A leucine near the start of a helix is the landmark of this site on a bacterial DUF3263 domain-containing protein. A polar loop precedes it, and the helix continues past it to a tyrosine and an arginine. The binder was a nanobody set against both loop and helix. All structures and outcomes here came from a computational model, so treat them as plausible predictions that no experiment has checked.

Target: MPFEYSPEVLQVLAEHGVRPTASTPPALVKDHVTTLYLYELRSLRAAMMREEFPKREYADRVARLRSRYRLMSLSSERWVKKA

Starting nanobody: EVQLVESGGGVVQPGGSLRLSCAASGFTLSDYSIYWYRQAAGIERELIASINLLGGTYYVDSVKGRFTISRDNSENTMYLQMNSLRAEDTGLYYCAKIVLYGTEFDPQNTRNVDVWGQGTLVTVSS

Predicted complex (target, then binder):
């Protein structure tokens, strides 16, 4: 059951180090990207708790992190061309 | 140190049910997407289901509607409820954690698996 990922999606995925094949279900790729985001978010919170930056900057840093993961806002069906 | 241990396999008649468990040690199960694979005799392990760290689930078509993943974070354990079992569901069932960093992501390709359990045998026979 092959999937045809859009070139734009593949480019963004590659920036995360994520390279699906034609057999990779997009829902699973989205799960993986979500895992990467949540690990980075956890790291960011830990850095705040260690006082590596002022706590007042946390919300802005979360927003910037989230913006790098905008594919998460798109339904995974939209990551592939319709059959 | 990092281990996954499957249990709950057995012999069941067609149409029956089994509940498999996948207990994790050495890591927190809910920090990862965790995958169920099965292996029939003479066939490569095939992905059948997964649960992501937010509780979202994925099922391949052959099991969708019959199998349900759940997770108990307090016990660091994932479950696979298997209903309406068929002869073709016979095989070894494995849970697996996939490498998060440093490799290309493809759960259909078992080369990306970081940790496998030992497997638990399910036999569906009349």
């Amino acid at each position: 059951m092959p999937f045809e990922y859009s070139p734009e999606v593949l480019q963004v995925l590659a920036e995360h180090g994520v390279r699906p094949t034609a057999s990779t279900p997009p829902a699973l790729v989205k799960d993986h990207v979500t895992t990467l985001y949540l690990y980075e978010l956890r790291s960011l919170r830990a850095a705040m708790m260690r006082e590596e930056f002022p706590k007042r900057e946390y919300a802005d840093r979360v927003a910037r992190l989230r913006s790098r993961y905008r594919l998460m806002s798109l339904s995974s069906e939209r990551w592939v061309k319709k059959a | 140190e990092v281990q996954l241990v499957e249990s709950g396999g057995g012999v069941v008649q067609p149409g029956g049910s089994l509940r498999l468990s996948c207990a994790a040690s050495g890591f927190t199960l809910s920090d990862y997407s965790i995958y169920w694979y099965r292996q029939a005799a003479g066939i490569e392990r095939e992905l059948i289901a997964s649960i992501n760290l937010l509780g979202g689930t994925y099922y391949v078509d052959s099991v969708k509607g019959r199998f349900t993943i759940s997770r108990d974070n307090s016990e660091n354990t994932m479950y696979l409820q298997m209903n309406s079992l068929r002869a073709e569901d016979t095989g070894l069932y494995y849970c697996a954690k996939i490498v998060l960093y440093g490799t290309e992501f493809d759960p259909q390709n078992t080369r990306n698996v970081d940790v496998w359990g030992q497997g638990t045998l399910v036999t569906v026979s009349s």

Numbering is sequential along each chain, with no antibody scheme. Each round changed the baseline, meaning the best design up to that point.

## Round 1: S33Q, F105D, Q108N

In the binder's CDR3, Phe105 lay against target Leu28, Val29 and His32, while Gln108 grazed target Ser23 and Pro25. Ser33, in CDR1, only just reached target Asp31 and Thr35. The variant ranked lower than the start and could not be placed reliably. Putting a charge on a hydrophobic patch is the obvious suspect, though the changes were not separated.

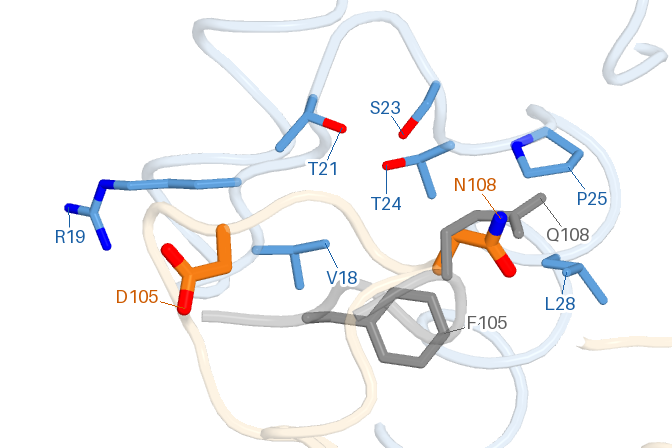
F105D and Q108N laid onto the earlier pose, with old side chains gray, new ones orange, and target residues including Arg19, Pro25 and Leu28 blue. In every panel, a dashed line is a polar contact in that particular model; only those that persist from model to model count as bonds in the text.

## Round 2: V99A, Y101F

Both changes fell in CDR3, where Val99 brushed target His32 and Tyr101 rested on target Leu36. This pair ranked higher and became the baseline. Ala99 still brushed His32, and Phe101 reached target Tyr39 as well as Leu36. Meanwhile, Tyr39 lost its backbone hydrogen bond with binder Asp31 and its packing with binder Tyr32. Dropping the hydroxyl may have helped the ring settle on a nonpolar surface, but the alanine could also have contributed.

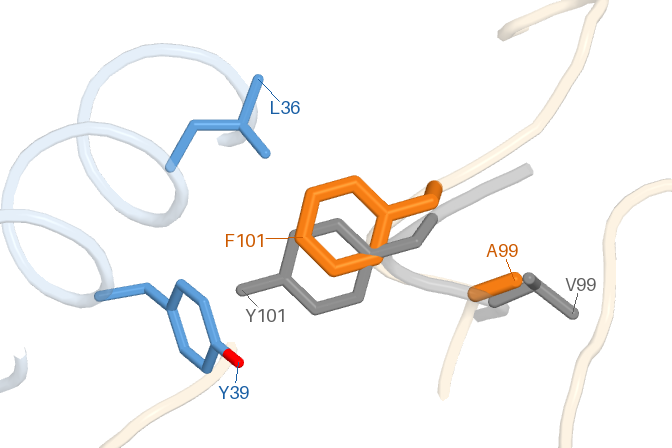
Y101F and V99A, with target Leu36 and Tyr39.

## Round 3: D31Y, S33R, F105E

The binder's own Asp31, in CDR1, formed a salt bridge with target Arg42, and its Ser33 skimmed target Asp31 and Thr35. Binder Phe105 now covered target Thr24, Leu28, Val29 and His32, with its backbone hydrogen-bonded to Arg19 and Thr24. The result ranked far lower than the baseline, with no dependable pose. Losing the salt bridge, losing the ring or crowding position 33 could each have been responsible.

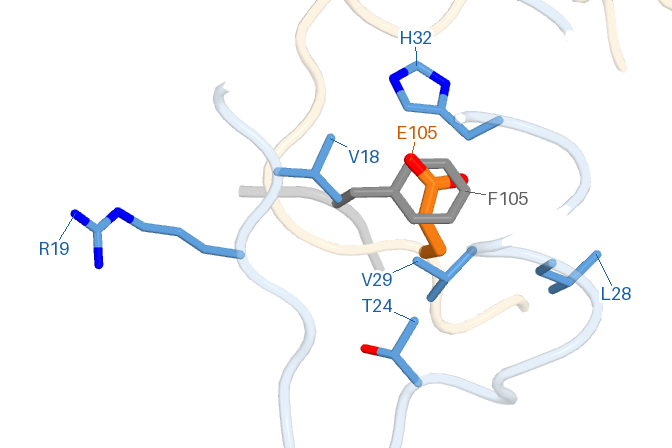
F105E among target Arg19, Thr24, Leu28, Val29 and His32.

## Round 4: T103R

Thr103 of CDR3 made only glancing contact with target Arg19. With arginine there, the design ranked lower. The new side chain found no stable partner on the target, perhaps because a long, positively charged residue is a poor neighbour for another arginine.

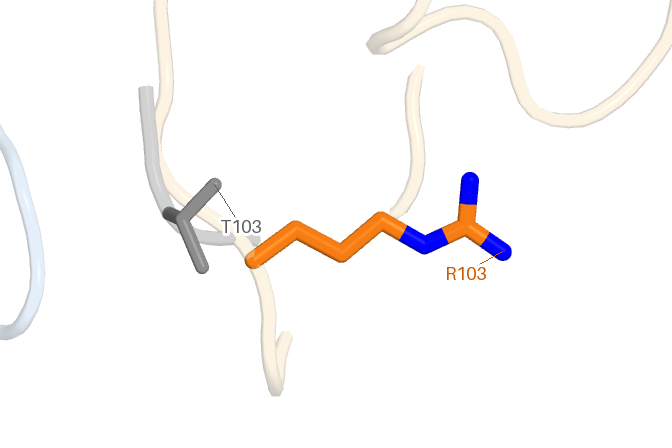
T103R, with no target residue near enough to draw.

## Round 5: L100W, G102Q

Binder Leu100 sat against target Thr35, Leu36 and Tyr39, and its backbone hydrogen-bonded to target His32. Further along CDR3, Gly102 grazed target Gly17. Enlarging both gave a design that ranked far lower. The model could not settle on a complex, so the reason is a guess: tryptophan may have been too bulky against the helix, or glutamine awkward in the turn.

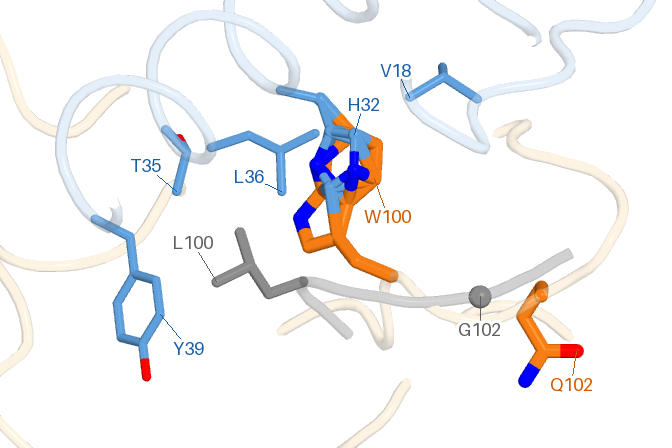
L100W and G102Q, with target Val18, His32, Thr35, Leu36 and Tyr39.

## Round 6: D106G

Asp106 in CDR3 hydrogen-bonded to Thr21, Ser23 and Thr24 of the target loop. This single change ranked far lower. Glycine kept only a faint contact with Thr24. A carboxylate is a good acceptor for a cluster of hydroxyl-bearing residues, so losing that network probably explains the drop, with extra loop flexibility a possible added cost.

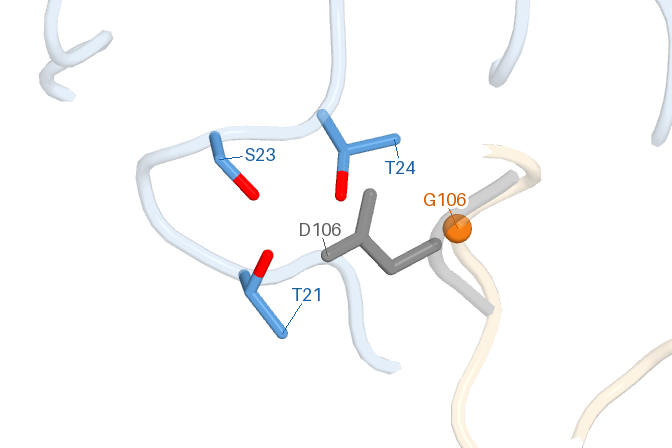
D106G beside target Thr21, Ser23 and Thr24.

## Round 7: L53V

Over in CDR2, Leu53 leaned on Thr34, Thr35 and Leu38 of the target helix. Valine ranked far higher and was carried forward. It touched the same residues, but new packing appeared elsewhere: binder Leu54 on target Thr34, binder Asp106 on target Thr24, and binder Gln108 on target Pro25. The shorter side chain plausibly let the whole nanobody sit closer while preserving the hydrophobic contact.

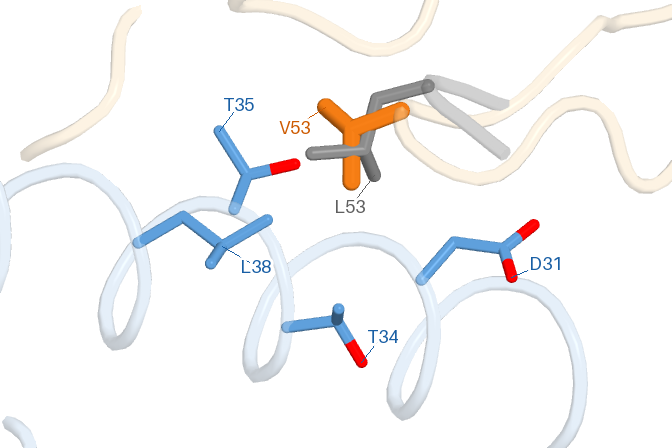
L53V against target Asp31, Thr34, Thr35 and Leu38.

## Round 8: T103V, Q108G

Binder Thr103 lightly touched target Gly17 and Arg19, and binder Gln108 lay on target Pro25. The variant ranked about level with the baseline and was not kept. Val103 made a backbone-to-backbone hydrogen bond with Arg19, and binder Asp106 gained packing on target Thr21, while Gly108 had no lasting contact. The gains and the loss may have cancelled, or none mattered much.

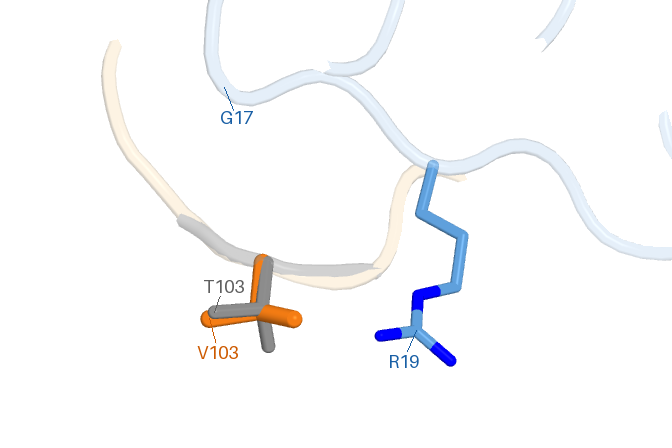
T103V near target Gly17 and Arg19.

## Round 9: S50D

Ser50 in CDR2 was just within reach of target Leu28 and Asp31. The aspartate version ranked lower. It packed against Leu28 but brought its negative charge close to target Asp31, and binder Asp106 and Gln108 lost their packing on target Thr24 and Pro25, respectively. Repulsion between the carboxylates likely outweighed the added contact.

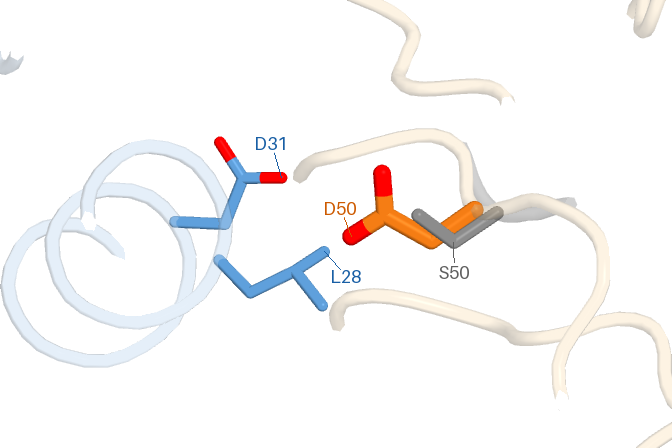
S50D with target Leu28 and Asp31.

## Round 10: E104Q

Glu104 of CDR3 rested against target Thr21. Swapping the acid for its amide left the rank essentially unchanged, so the glutamate stayed. Gln104 contacted target Arg19 as well as Thr21. Despite that nearby arginine, the negative charge seems to have offered little that a neutral polar side chain could not match.

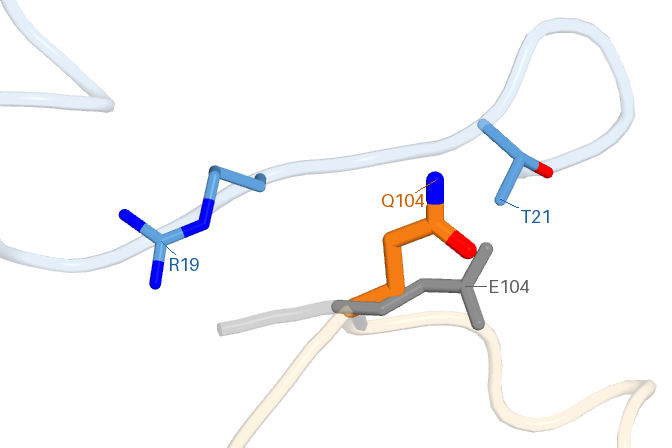
E104Q alongside target Arg19 and Thr21.

## Round 11: V53L, Y58L

In CDR2, Val53 met target Thr34, Thr35 and Leu38, while Tyr58 lay over target Pro25 and Leu28. With leucine at both positions, the design ranked far lower and had no trustworthy pose. V53L reversed round 7, which probably accounts for much of the fall. Removing the tyrosine ring may have added to it, but that was never tested alone.

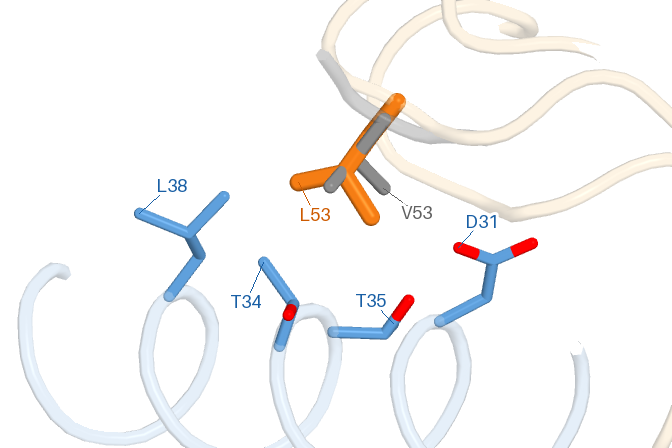
V53L facing target Asp31, Thr34, Thr35 and Leu38.

## Round 12: N52H, Q108T

Asn52 in CDR2 packed against target Asp31 and hydrogen-bonded to it, and binder Gln108 contacted target Pro25. The pair ranked far lower, although both new residues found partners. His52 bonded to the target's Asp31 backbone and Thr35 and lay against Asp31 and Thr34, while Thr108 bonded to target Ser23.

Elsewhere, binder Leu54 gained target Leu38, and binder Asp106 gained a hydrogen bond to target Thr24. However, binder Val53 lost its packing on target Thr34 and Leu38, as did binder Asp31 on target Arg42. One reading is that the larger histidine pushed its neighbour off the helix, though Thr108 cannot be cleared.

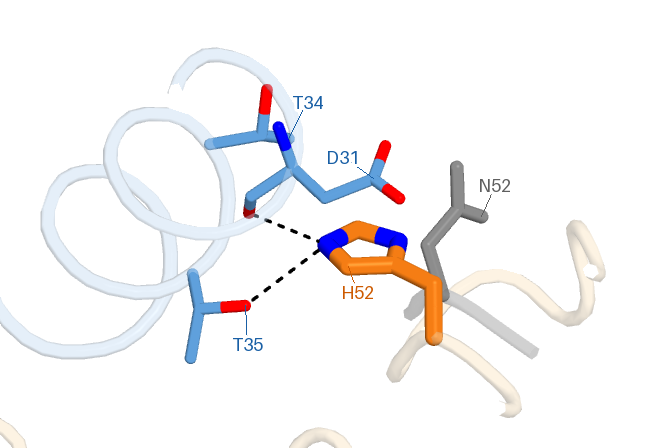
N52H with target Asp31, Thr34 and Thr35.

## Round 13: G102V, T103S, Q108G

Within CDR3, Gly102 grazed target Gly17, Thr103 brushed target Gly17 and Arg19, and Gln108 rested on target Pro25. Together these changes ranked higher, and all three entered the baseline. Val102 and Ser103 made only marginal contact with Gly17 and Arg19, respectively, and Gly108 made none consistently. Binder Asp106 gained packing on target Thr21, while binder Leu100 lost it on target Thr35. These contacts do not explain the gain, which might reflect a more comfortable loop shape.

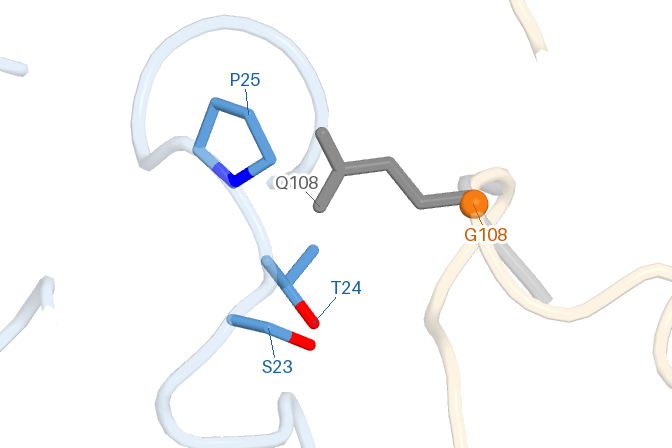
Q108G near target Ser23, Thr24 and Pro25.

## Round 14: L100H, F105G

Binder Leu100 lay against target Leu36 and Tyr39, and binder Phe105 covered target Thr24, Leu28, Val29 and His32. Replacing both ranked far lower, and the nanobody shifted. His100 scarcely reached target Thr35 and Leu36, and Gly105 made only backbone hydrogen bonds, to target Gly17 and Arg19. Binder framework residues Tyr35 and Leu47 moved onto target Leu28, and the salt bridge to target Arg42 broke. Together, the two hydrophobic side chains had probably been holding CDR3 in register on the helix.

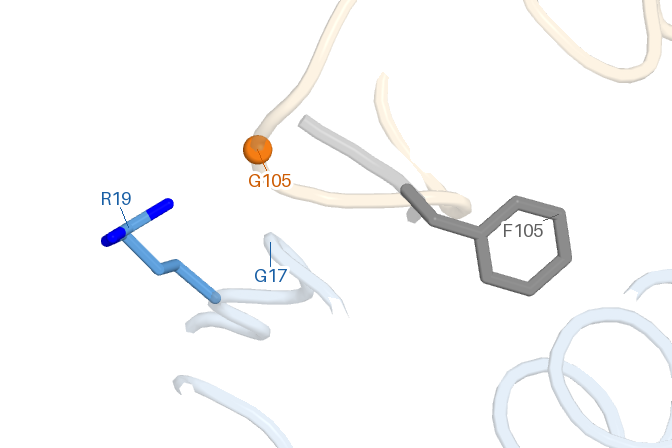
F105G with target Gly17 and Arg19, the old binder laid onto the new pose.

## Round 15: S33H, S50K

Both binder serines were light contacts, Ser33 with target Asp31 and Thr35, and Ser50 with target Leu28. The design ranked far lower and yielded no reliable complex. Lysine might have been expected to suit the nearby target Asp31, but these positions may simply have had too little room for larger residues. That would also fit rounds 1, 3 and 9.

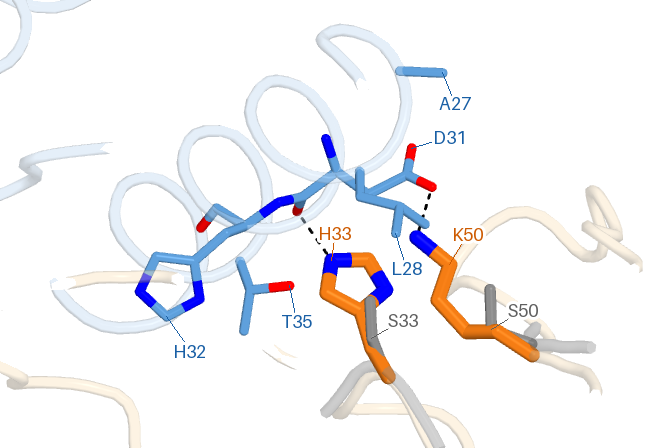
S33H and S50K opposite target Leu28, Asp31, His32 and Thr35.

## Round 16: D31N, P107Y

Binder Asp31 held its salt bridge to target Arg42, and Pro107 in CDR3 sat on target Leu28. This variant ranked far lower. Asn31 still touched Arg42, but without the charge pairing. Tyr107 packed against target Thr24 and Leu28 and hydrogen-bonded to the Leu28 backbone. Binder Phe105 gave up Leu28 for contacts with target Val18 and Thr21, and binder Asp106 lost its hydrogen bond to Thr21. Either the missing salt bridge or the rearranged CDR3 could explain the result.

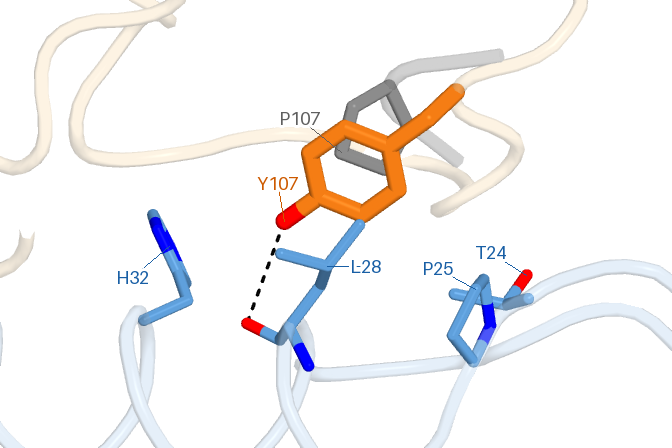
P107Y among target Thr24, Pro25, Leu28 and His32.

## What this target wants

The best design overall came from round 13 and carried L53V, V99A, Y101F, G102V, T103S and Q108G. It ranked far higher than the start, and its interface was predicted with confidence.

Final nanobody: EVQLVESGGGVVQPGGSLRLSCAASGFTLSDYSIYWYRQAAGIERELIASINVLGGTYYVDSVKGRFTISRDNSENTMYLQMNSLRAEDTGLYYCAKIALFVSEFDPGNTRNVDVWGQGTLVTVSS

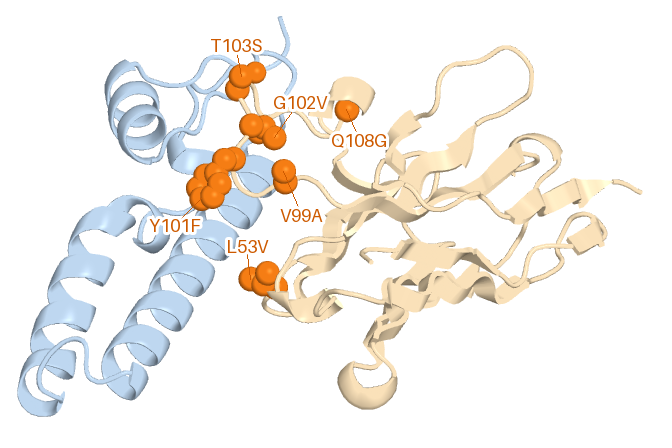
The final complex, with the target pale blue, the binder pale orange, and side chains that differ from the start as orange spheres.

The predictions favor well-sized hydrophobic side chains along the target helix. Binder Phe105, Pro107 and Tyr58 surrounded target Leu28, while binder Leu100 and Phe101 covered target Leu36 and Tyr39. Binder Val53 and Leu54 met the helix around target Thr34, and valine over leucine at 53 was the clearest isolated gain.

They also favor matched polar partners: binder Asp106 for the hydroxyl-rich target loop, binder Asn52 for target Asp31, and binder Asp31 for target Arg42. Of these, only Asp106 was tested alone. Binder positions 102 to 104 and 108 appeared more adaptable, with glutamate and glutamine about equal at 104.

The model argues against an acid at binder position 50 or an arginine at 103, each near a like charge on the target. Less directly, since the changes came in combination, it disfavors extra bulk at 33, 50, 52, 100 and 107, and loss of the hydrophobic side chain at 100 or 105. Several variants made new contacts and still ranked lower, so the predictions favor changes that leave the existing anchors seated.